The target is the serine aminopeptidase S33 domain-containing protein from Pseudomonadota.

Target sequence: MFEEILERFKILSINYSIFEGFEDLKKSFKNFPYNPDIILGWSLGGQISLRLIEDKIFSPKLLILIAPPFQMVKDEKIQAGMSIKTYNDFFQSLSKDLDATLKKFSVLSIMNDKNKAQIIKNLEISDENHQKLLIWLKELKDFSCFNLDFTNIPQTLFFTGAGDMVVHSSQSKYFAERIKDFELHNFDNCGHAPHFSDKELFNNILIKKLKYLNLF

Starting binder: SARFSFSNFEEAAEIVEEILDRLGEALRDKDKDEAKEAVSDILDVYAEALLRADDDEDLDPLNRKLQDFEDETGVDVFELGIAAFLGSDDDDN

Backbone model:
């Protein structure tokens, strides 16, 4: 199923972790000669995708978001986030021992999932860059989708895992209030990676939507 | 480099069981720091096991130890880990 999608589309995969934060990534694509019909963003990648669309770097016909944080660190405006103390502890742990911290995070991100071994193979971080990952983690703390203008966000297919403890599924309501054409799919027994946990269901929903939009 | 060394999933489960004994004692003593450390060690062992697993059935030895602990104590180790390392500072768990 997932391979069927790969065979029918020209795919560009962007590894954000090779860039020194969002502005570096944006500069790299500012004069990119292609405008994708579809953008898929997972977690931080979903937040990056929204920012690129707001900045008019890309103007897709369909946005696919998987477990993106609306705002990673909780405050008065959003309670379903990580406390600042917990964020600081995670940042310090990552700074001191990347491998140990990523392993612990990987377990916690999939603990409520029915397909852990399959997911872990897809959660490996690029060997590229401890320092760039720290930059992105800091930007994840500092950024909030409360600061985005959603006027130009296209129809959006939105996926969450009901057991997601990295980005609580209730954060989807903040996106639903702001995205004009919003279709939510909340996967039972899935954590932070529903698209890897239940690939068949994910692909069936995606292909059905693409056919409806005459993009498949 | 791994913090815990094991040759197979049964050895990993034995290590988890020893750490679960530490966790049980810490919970009975209400020692939050020691409980947090024990949970962190369990997560480290489980992470190494996950990286070596071909499918979820390879984890059955570890999962049985965690389930036995939950059956005996009422404590879900992963929910405790979420509260301790990803969640709010509030003591809801």
């Amino acid at each position: 199923m997932f391979e069927e999608i790969l065979e029918r589309f020209k795919i560009l995969s962007i590894n954000y972790s090779i860039f020194e934060g969002f502005e570096d990534l944006k500069k790299s694509f500012k004069n990119f000669p292609y405008n994708p019909d579809i953008i898929l963003g997972w977690s931080l990648g979903g937040q990056i995708s929204l920012r690129l669309i707001e900045d008019k770097i890309f103007s897709p016909k369909l946005l696919i978001l998987i477990a993106p944080p609306f705002q990673m660190v909780k405050d008065e405006k959003i309670q379903a986030g990580m406390s600042i103390k917990t964020y600081n502890d995670f940042f310090q742990s990552l700074s001191k021992d990347l491998d140990a911290t990523l392993k612990k995070f990987s377990v916690l991100s999939i603990m409520n999932d029915k397909n852990k071994a399959q997911i872990i193979k897809n959660l490996e971080i690029s060997d590229e860059n401890h320092q760039k990952l720290l930059i992105w983690l800091k930007e994840l703390k500092d950024f909030s989708c409360f600061n985005l203008d959603f006027t130009n966000i296209p129809q959006t297919l939105f996926f969450t895992g009901a057991g997601d403890m990295v980005v609580h599924s209730s954060q989807s309501k903040y996106f639903a209030e702001r995205i004009k054409d919003f279709e939510l799919h909340n996967f039972d027994n899935c954590g932070h990676a529903p698209h890897f946990s239940d690939k068949e269901l994910f692909n069936n929903i995606l292909i059905k939507k693409l056919k409806y939009l005459n993009l498949f | 480099s791994a913090r815990f060394s094991f040759s197979n999933f049964e050895e990993a489960a034995e290590i988890v069981e020893e750490i679960l004994d530490r966790l049980g004692e810490a919970l009975r003593d209400k020692d939050k720091d020691e409980a947090k450390e024990a949970v962190s060690d369990i997560l480290d062992v489980y992470a190494e096991a996950l990286l070596r697993a071909d499918d979820d059935e390879d984890l059955d030895p570890l999962n049985r130890k965690l389930q036995d602990f939950e059956d005996e104590t009422g404590v879900d180790v992963f929910e405790l880990g979420i509260a301790a390392f990803l969640g709010s500072d509030d003591d809801d768990n």

All structures and effects on binding here are computed predictions, not measurements.

## Variant 1

Does predicted binding rise with leucine in place of binder Ala53 and glutamine in place of Asp56?

Result: No, it falls from the starting design, the first parent. Asp56 hydrogen-bonds to the backbone of target Lys116 and Ala117, while Ala53 only grazes Ala117. The longer, neutral glutamine may fit that backbone poorly, but the variant cannot be placed reliably.

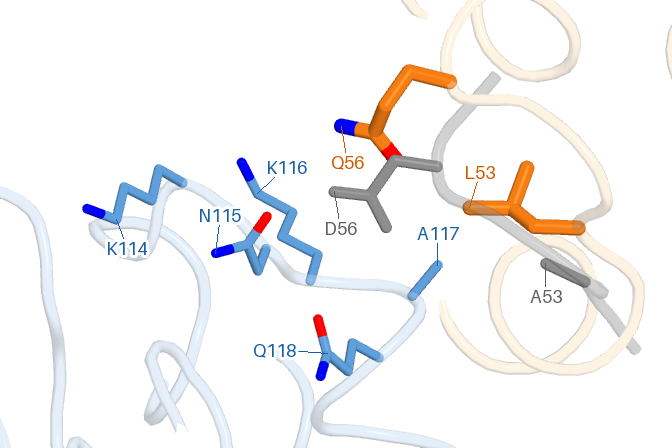
Binder Gln56 and Leu53 near target Asn115 to Ala117, with old side chains gray, new ones orange and target residues blue. Dashes in these pictures mark polar contacts in a single prediction; the description keeps to bonds found in a majority of the models.

## Variant 2

Does asparagine in place of both binder Asp44 and Asp56 leave affinity intact?

Result: No, predicted affinity drops sharply, and the binding mode is uncertain. The parent's Asp44, in helix 2, only brushes target Ala100 and Lys104. Asparagine keeps aspartate's shape without its charge, which may matter beside target lysines, though neither replacement is tested alone.

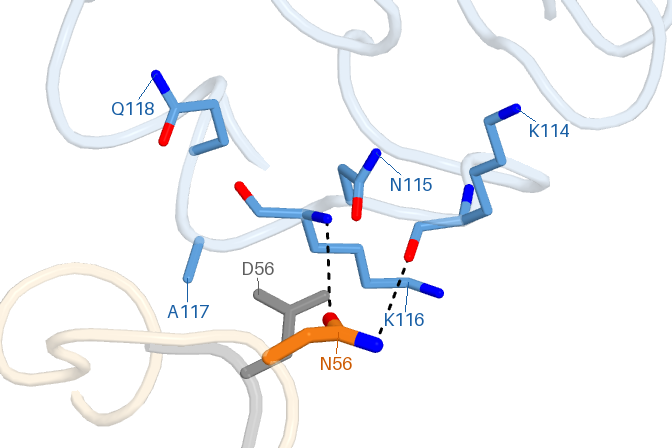
Asparagine in place of Asp56, near target Asn115, Lys116 and Ala117.

## Variant 3

Would lysine in place of binder Arg3 and leucine in place of Ala53 disrupt binding?

Result: Yes, predicted binding is severely disrupted, with no dependable placement. In the parent these loop residues only skim target Asp97 and Ala117, respectively, so their contacts do not explain the loss.

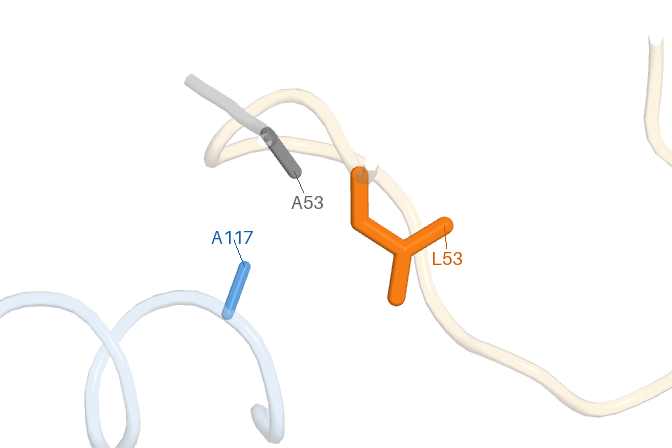
Leucine in place of Ala53, near target Ala117.

## Variant 4

Do lysine in place of binder Arg3 and isoleucine in place of Glu79 improve binding?

Result: No, the variant is predicted to bind far worse. Glu79, in helix 4, has only marginal contact with target Met111. Isoleucine removes a charge and suits helices less well, but without a trustworthy pose the cause is unclear.

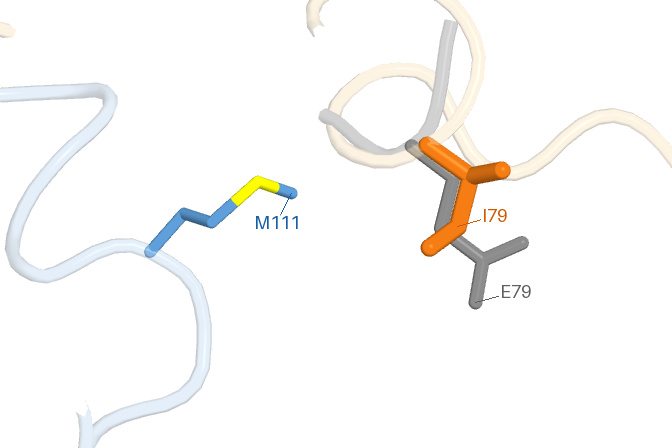
Isoleucine in place of Glu79, overlaid on the parent's pose near target Met111.

## Variant 5

What are glutamine in place of binder Leu43 and methionine in place of Ile82 likely to do to binding?

Result: They are predicted to diminish it. In the parent, Leu43 rests against target Lys104 and Leu108, and Ile82 against Met111 and Met165. Polar glutamine may suit this greasy surface poorly, though the new contacts cannot be resolved.

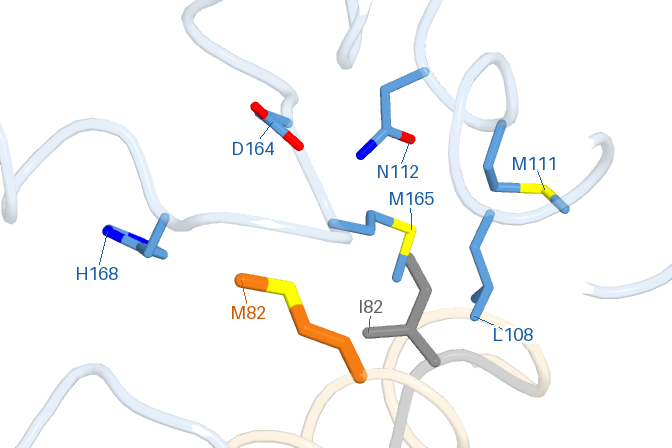
Methionine in place of Ile82, near target Leu108, Met111 and Met165.

## Variant 6

Does predicted binding rise with alanine in place of binder Ile82 and arginine in place of Ser88?

Result: Yes, it rises greatly, and this variant becomes the parent. Ala82 keeps contact with target Met165 but leaves Met111, while Arg88 only grazes Asp164 and Met165. Binder Glu79 now reaches Met165 too. A smaller residue 82 may let helix 4 settle better, though neither replacement is isolated.

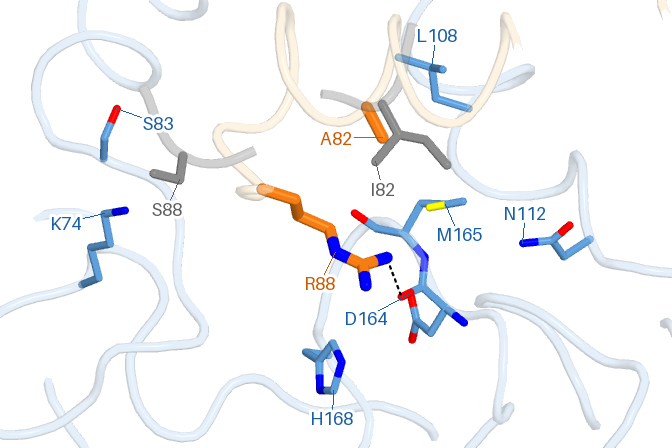
Alanine in place of Ile82 and arginine in place of Ser88, near target Asp164 and Met165.

## Variant 7

Does alanine in place of both binder Asp54 and Leu86 leave affinity intact?

Result: No, predicted affinity drops. Leu86, in helix 4, nestles among target Phe105, Leu108, Met165 and Val166, a hydrophobic pocket that alanine hardly reaches into. Loop position 54 is peripheral either way, making the emptied pocket the likelier cause.

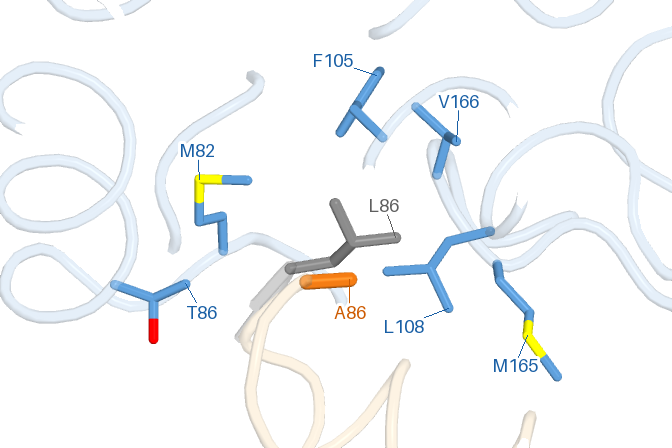
Alanine in place of Leu86, near target Phe105, Leu108, Met165 and Val166.

## Variant 8

Would phenylalanine in place of binder Leu43 and glutamate in place of Leu50 disrupt binding?

Result: Yes, predicted binding suffers badly, and no reliable pose emerges. The parent's Leu43 lies against target Lys104, Val107 and Leu108, and its Leu50 against Lys116 and Ile120. A ring may crowd the first site, and a buried charge may be costly at the second.

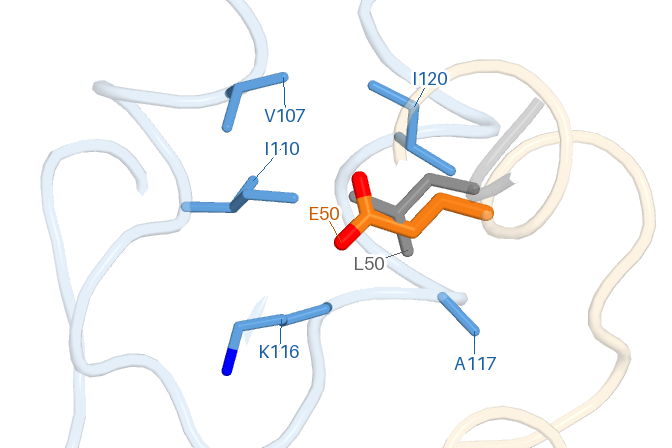
Glutamate in place of Leu50, near target Lys116 and Ile120.

## Variant 9

Do lysine in place of binder Arg3 and threonine in place of Arg88 improve binding?

Result: Yes, predicted binding goes up, giving a new parent. Thr88 meets target Gly81 and forms a backbone hydrogen bond to Lys74, while binder Gly87 gains one with target Ser83. Position 3 has no lasting contact, so a better-seated tail loop is a plausible explanation.

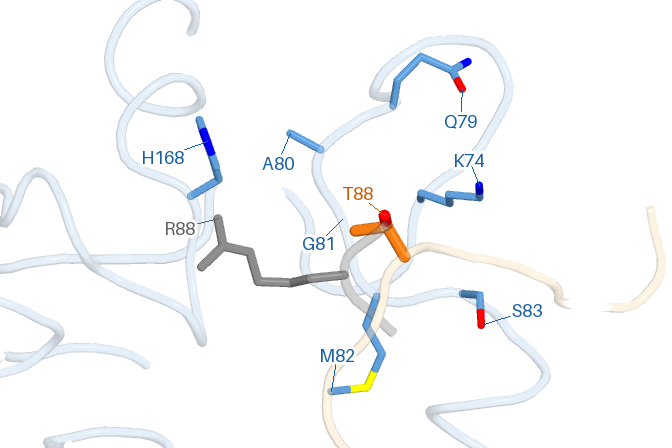
Threonine in place of Arg88, near target Lys74, Gly81 and Ser83.

## Variant 10

What are tryptophan in place of binder Ala47 and tyrosine in place of Asp89 likely to do to binding?

Result: Likely little, as the prediction is about level, and the parent stays. Trp47 extends alanine's contact with target Lys103 to Ser106, Val107, Ile120 and Ile125, and Tyr89 reaches Met165. However, the tail's hydrogen bonds to target Lys74 and Ser83 disappear, perhaps cancelling any gain.

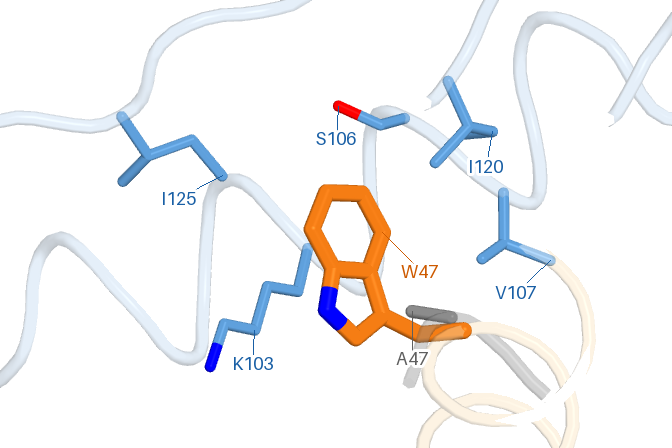
Tryptophan in place of Ala47, near target Lys103, Val107, Ile120 and Ile125.

## Variant 11

Does predicted binding rise with proline in place of binder Ser7 and leucine in place of Asp44?

Result: Yes, it rises, and both replacements carry forward. Where aspartate only brushed target Ala100, Leu44 sits against Ala100 and Lys104, probably exploiting lysine's hydrocarbon stem. Binder Ser40 also gains a hydrogen bond to Lys104. Pro7 stays off the interface, though an indirect contribution is possible.

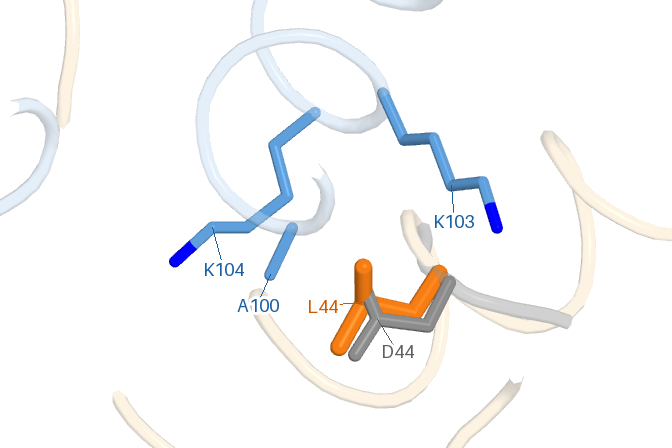
Leucine in place of Asp44, near target Ala100, Lys103 and Lys104.

## Variant 12

Do tyrosine in place of binder Leu86 and serine in place of Asp89 leave affinity intact?

Result: No, predicted affinity declines. Tyr86 keeps target Phe105 and Leu108 and hydrogen-bonds to the Phe105 backbone, but loses Met165. Ser89 preserves the backbone bond to target Ser83, which points to the ring fitting the pocket less well than leucine.

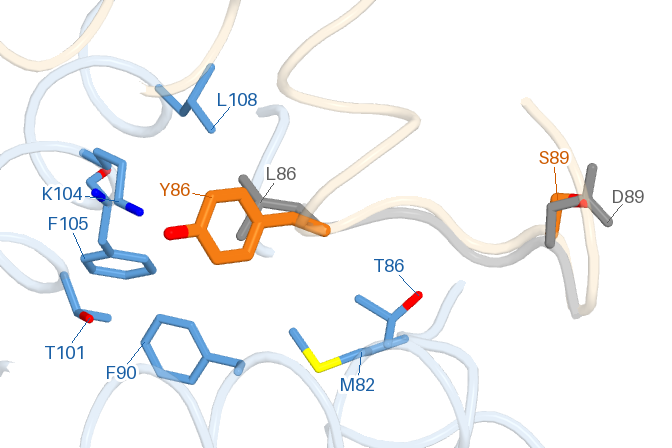
The variant with tyrosine in place of Leu86 and serine in place of Asp89, near target Phe105 and Leu108.

## Variant 13

Would glycine in place of binder Tyr46 and glutamate in place of Phe85 disrupt binding?

Result: Yes, the predicted loss is large. Glu85 still touches target Leu108 and adds a salt bridge with Lys104, but Gly46 nearly abandons Val107, and binder Leu86 loses Phe105. Ion pairing apparently cannot repay the lost packing, and glycine may also loosen helix 2.

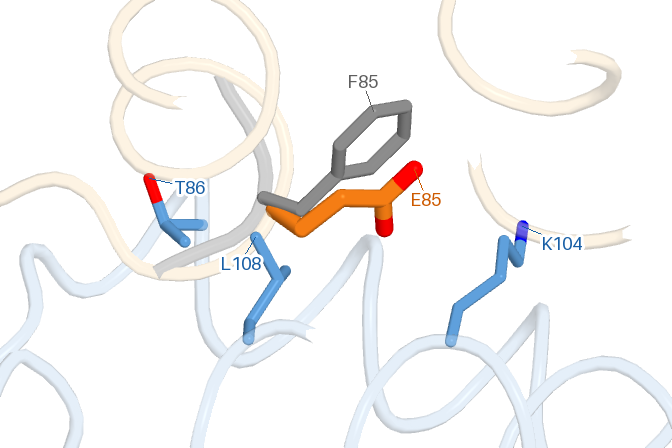
Glutamate in place of Phe85, near target Lys104 and Leu108.

## Variant 14

Do tyrosine in place of binder Leu44 and tryptophan in place of Leu51 improve binding?

Result: No, predicted binding is worse. Tyr44 keeps target Ala100 but trades Lys104 for Lys103, while Trp51 adds Glu124 to leucine's contacts with Ile120 and Lys121. These contacts do not clearly explain the decline, though the rings may fit less snugly.

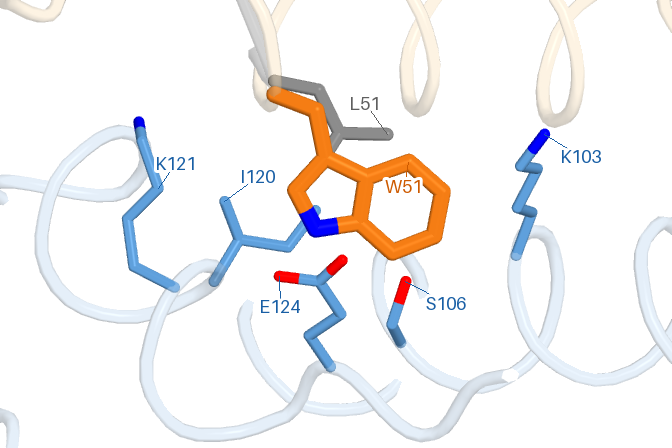
Tryptophan in place of Leu51, near target Ile120, Lys121 and Glu124.

## Variant 15

What are asparagine in place of binder Asp55 and arginine in place of Thr88 likely to do to binding?

Result: Likely nothing, according to the prediction, so the parent stands. Position 55 skims target Ala117 either way, and Arg88 exchanges target Lys74 and Gly81 for His168. Threonine thus seems dispensable here, which cautions against crediting it alone in variant 9.

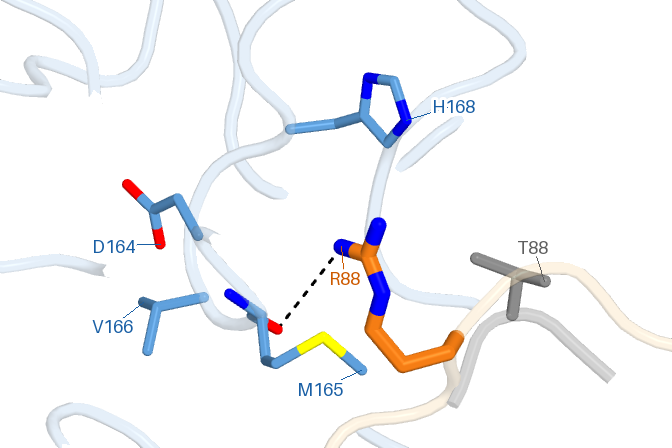
Arginine in place of Thr88 near target His168, with the parent overlaid on the new pose.

## Variant 16

Does predicted binding rise with isoleucine in place of binder Tyr46 and glycine in place of Leu50?

Result: No, it falls steeply. Ile46 maintains contact with target Val107, but Gly50 gives up leucine's close fit against Lys116, Ala117 and Ile120. That gap, perhaps with a less stable helix, is the likelier cause.

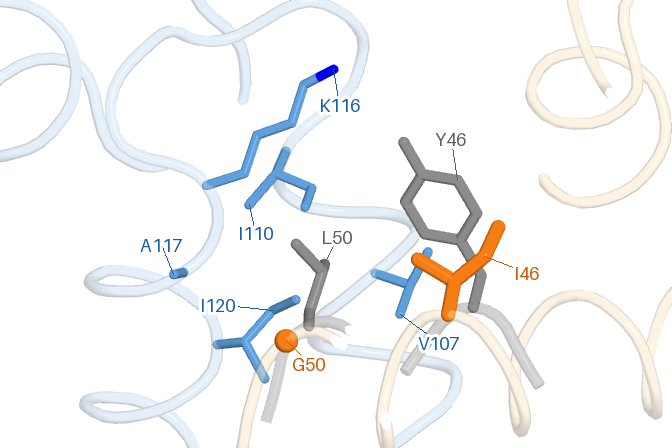
Glycine in place of Leu50 and isoleucine in place of Tyr46, near target Val107, Lys116 and Ile120.

## Variant 17

Do methionine in place of binder Ala53 and isoleucine in place of Leu86 leave affinity intact?

Result: No, predicted affinity drops. Ile86 retains target Phe105 and Met165 but misses Leu108. Met53 adds contact with target Ala117, while binder Asp56 loses hydrogen bonds to the Asn115 and Lys116 backbone. Either disturbance could be responsible.

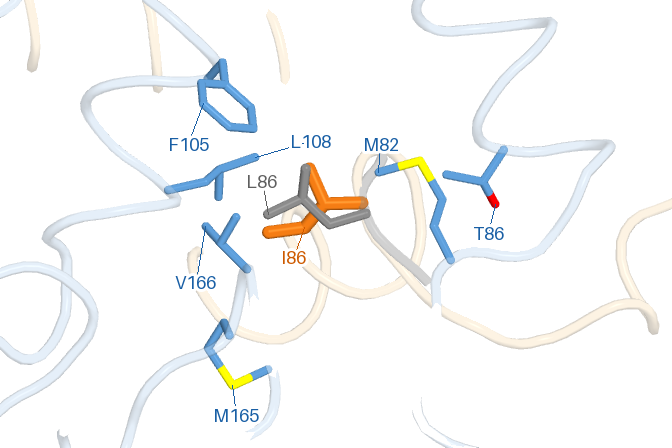
Isoleucine in place of Leu86, near target Phe105, Leu108 and Met165.

## Variant 18

Would alanine in place of binder Leu23 and aspartate in place of Thr88 disrupt binding?

Result: No, predicted binding looks undisturbed, and the parent is kept. Position 23, in helix 1, lies off the interface. Asp88 swaps the backbone bond to target Lys74 and the contact with Gly81 for a salt bridge with Lys74, apparently an even trade.

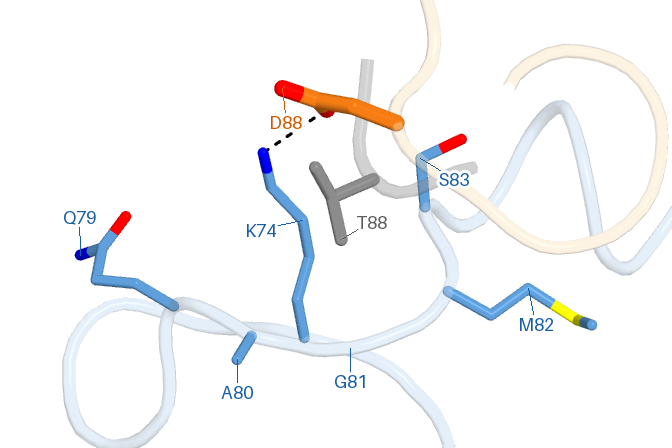
Aspartate in place of Thr88, near target Lys74 and Gly81.

## What the predictions favor

The best design is variant 11, with Lys3, Pro7, Leu44, Ala82 and Thr88. It is predicted to bind far better than the start, through a confidently modelled interface.

Final binder: SAKFSFPNFEEAAEIVEEILDRLGEALRDKDKDEAKEAVSDILLVYAEALLRADDDEDLDPLNRKLQDFEDETGVDVFELGAAAFLGTDDDDN

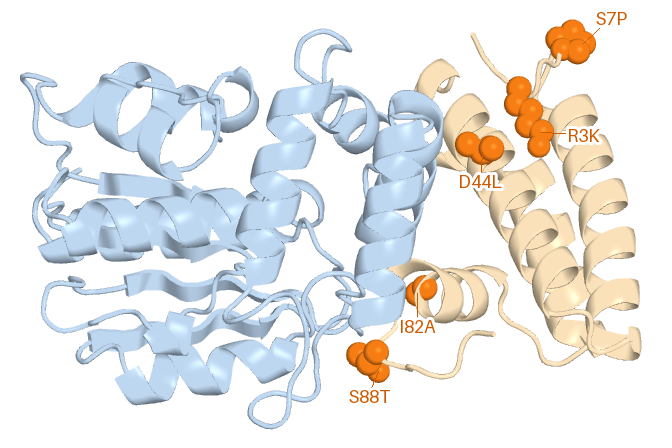
The final complex, with the target pale blue, the binder pale orange and replaced side chains as orange spheres.

Replacements come in pairs, so single-position preferences are inferences. The predictions favor a hydrophobic face on binder helices 2 and 4: leucines at 43, 44, 50 and 51 along the target's surface from Ala100 to Lys121, Tyr46 against Val107, and Phe85 against Leu108. They also favor a small residue at 82 and leucine at 86, spanning target Phe105, Leu108 and Met165.

Around this core, binder Ser40 and Glu48 pair with target Lys104 and Lys103, Asp56 grips the backbone from Asn115 to Ala117, and the tail loop makes backbone hydrogen bonds. Position 88 tolerates threonine, arginine or aspartate.

The predictions argue against putting glycine or charged residues on the hydrophobic face, replacing Leu86 or Asp56, enlarging Ala53, or adding bulky rings merely to touch more of the target.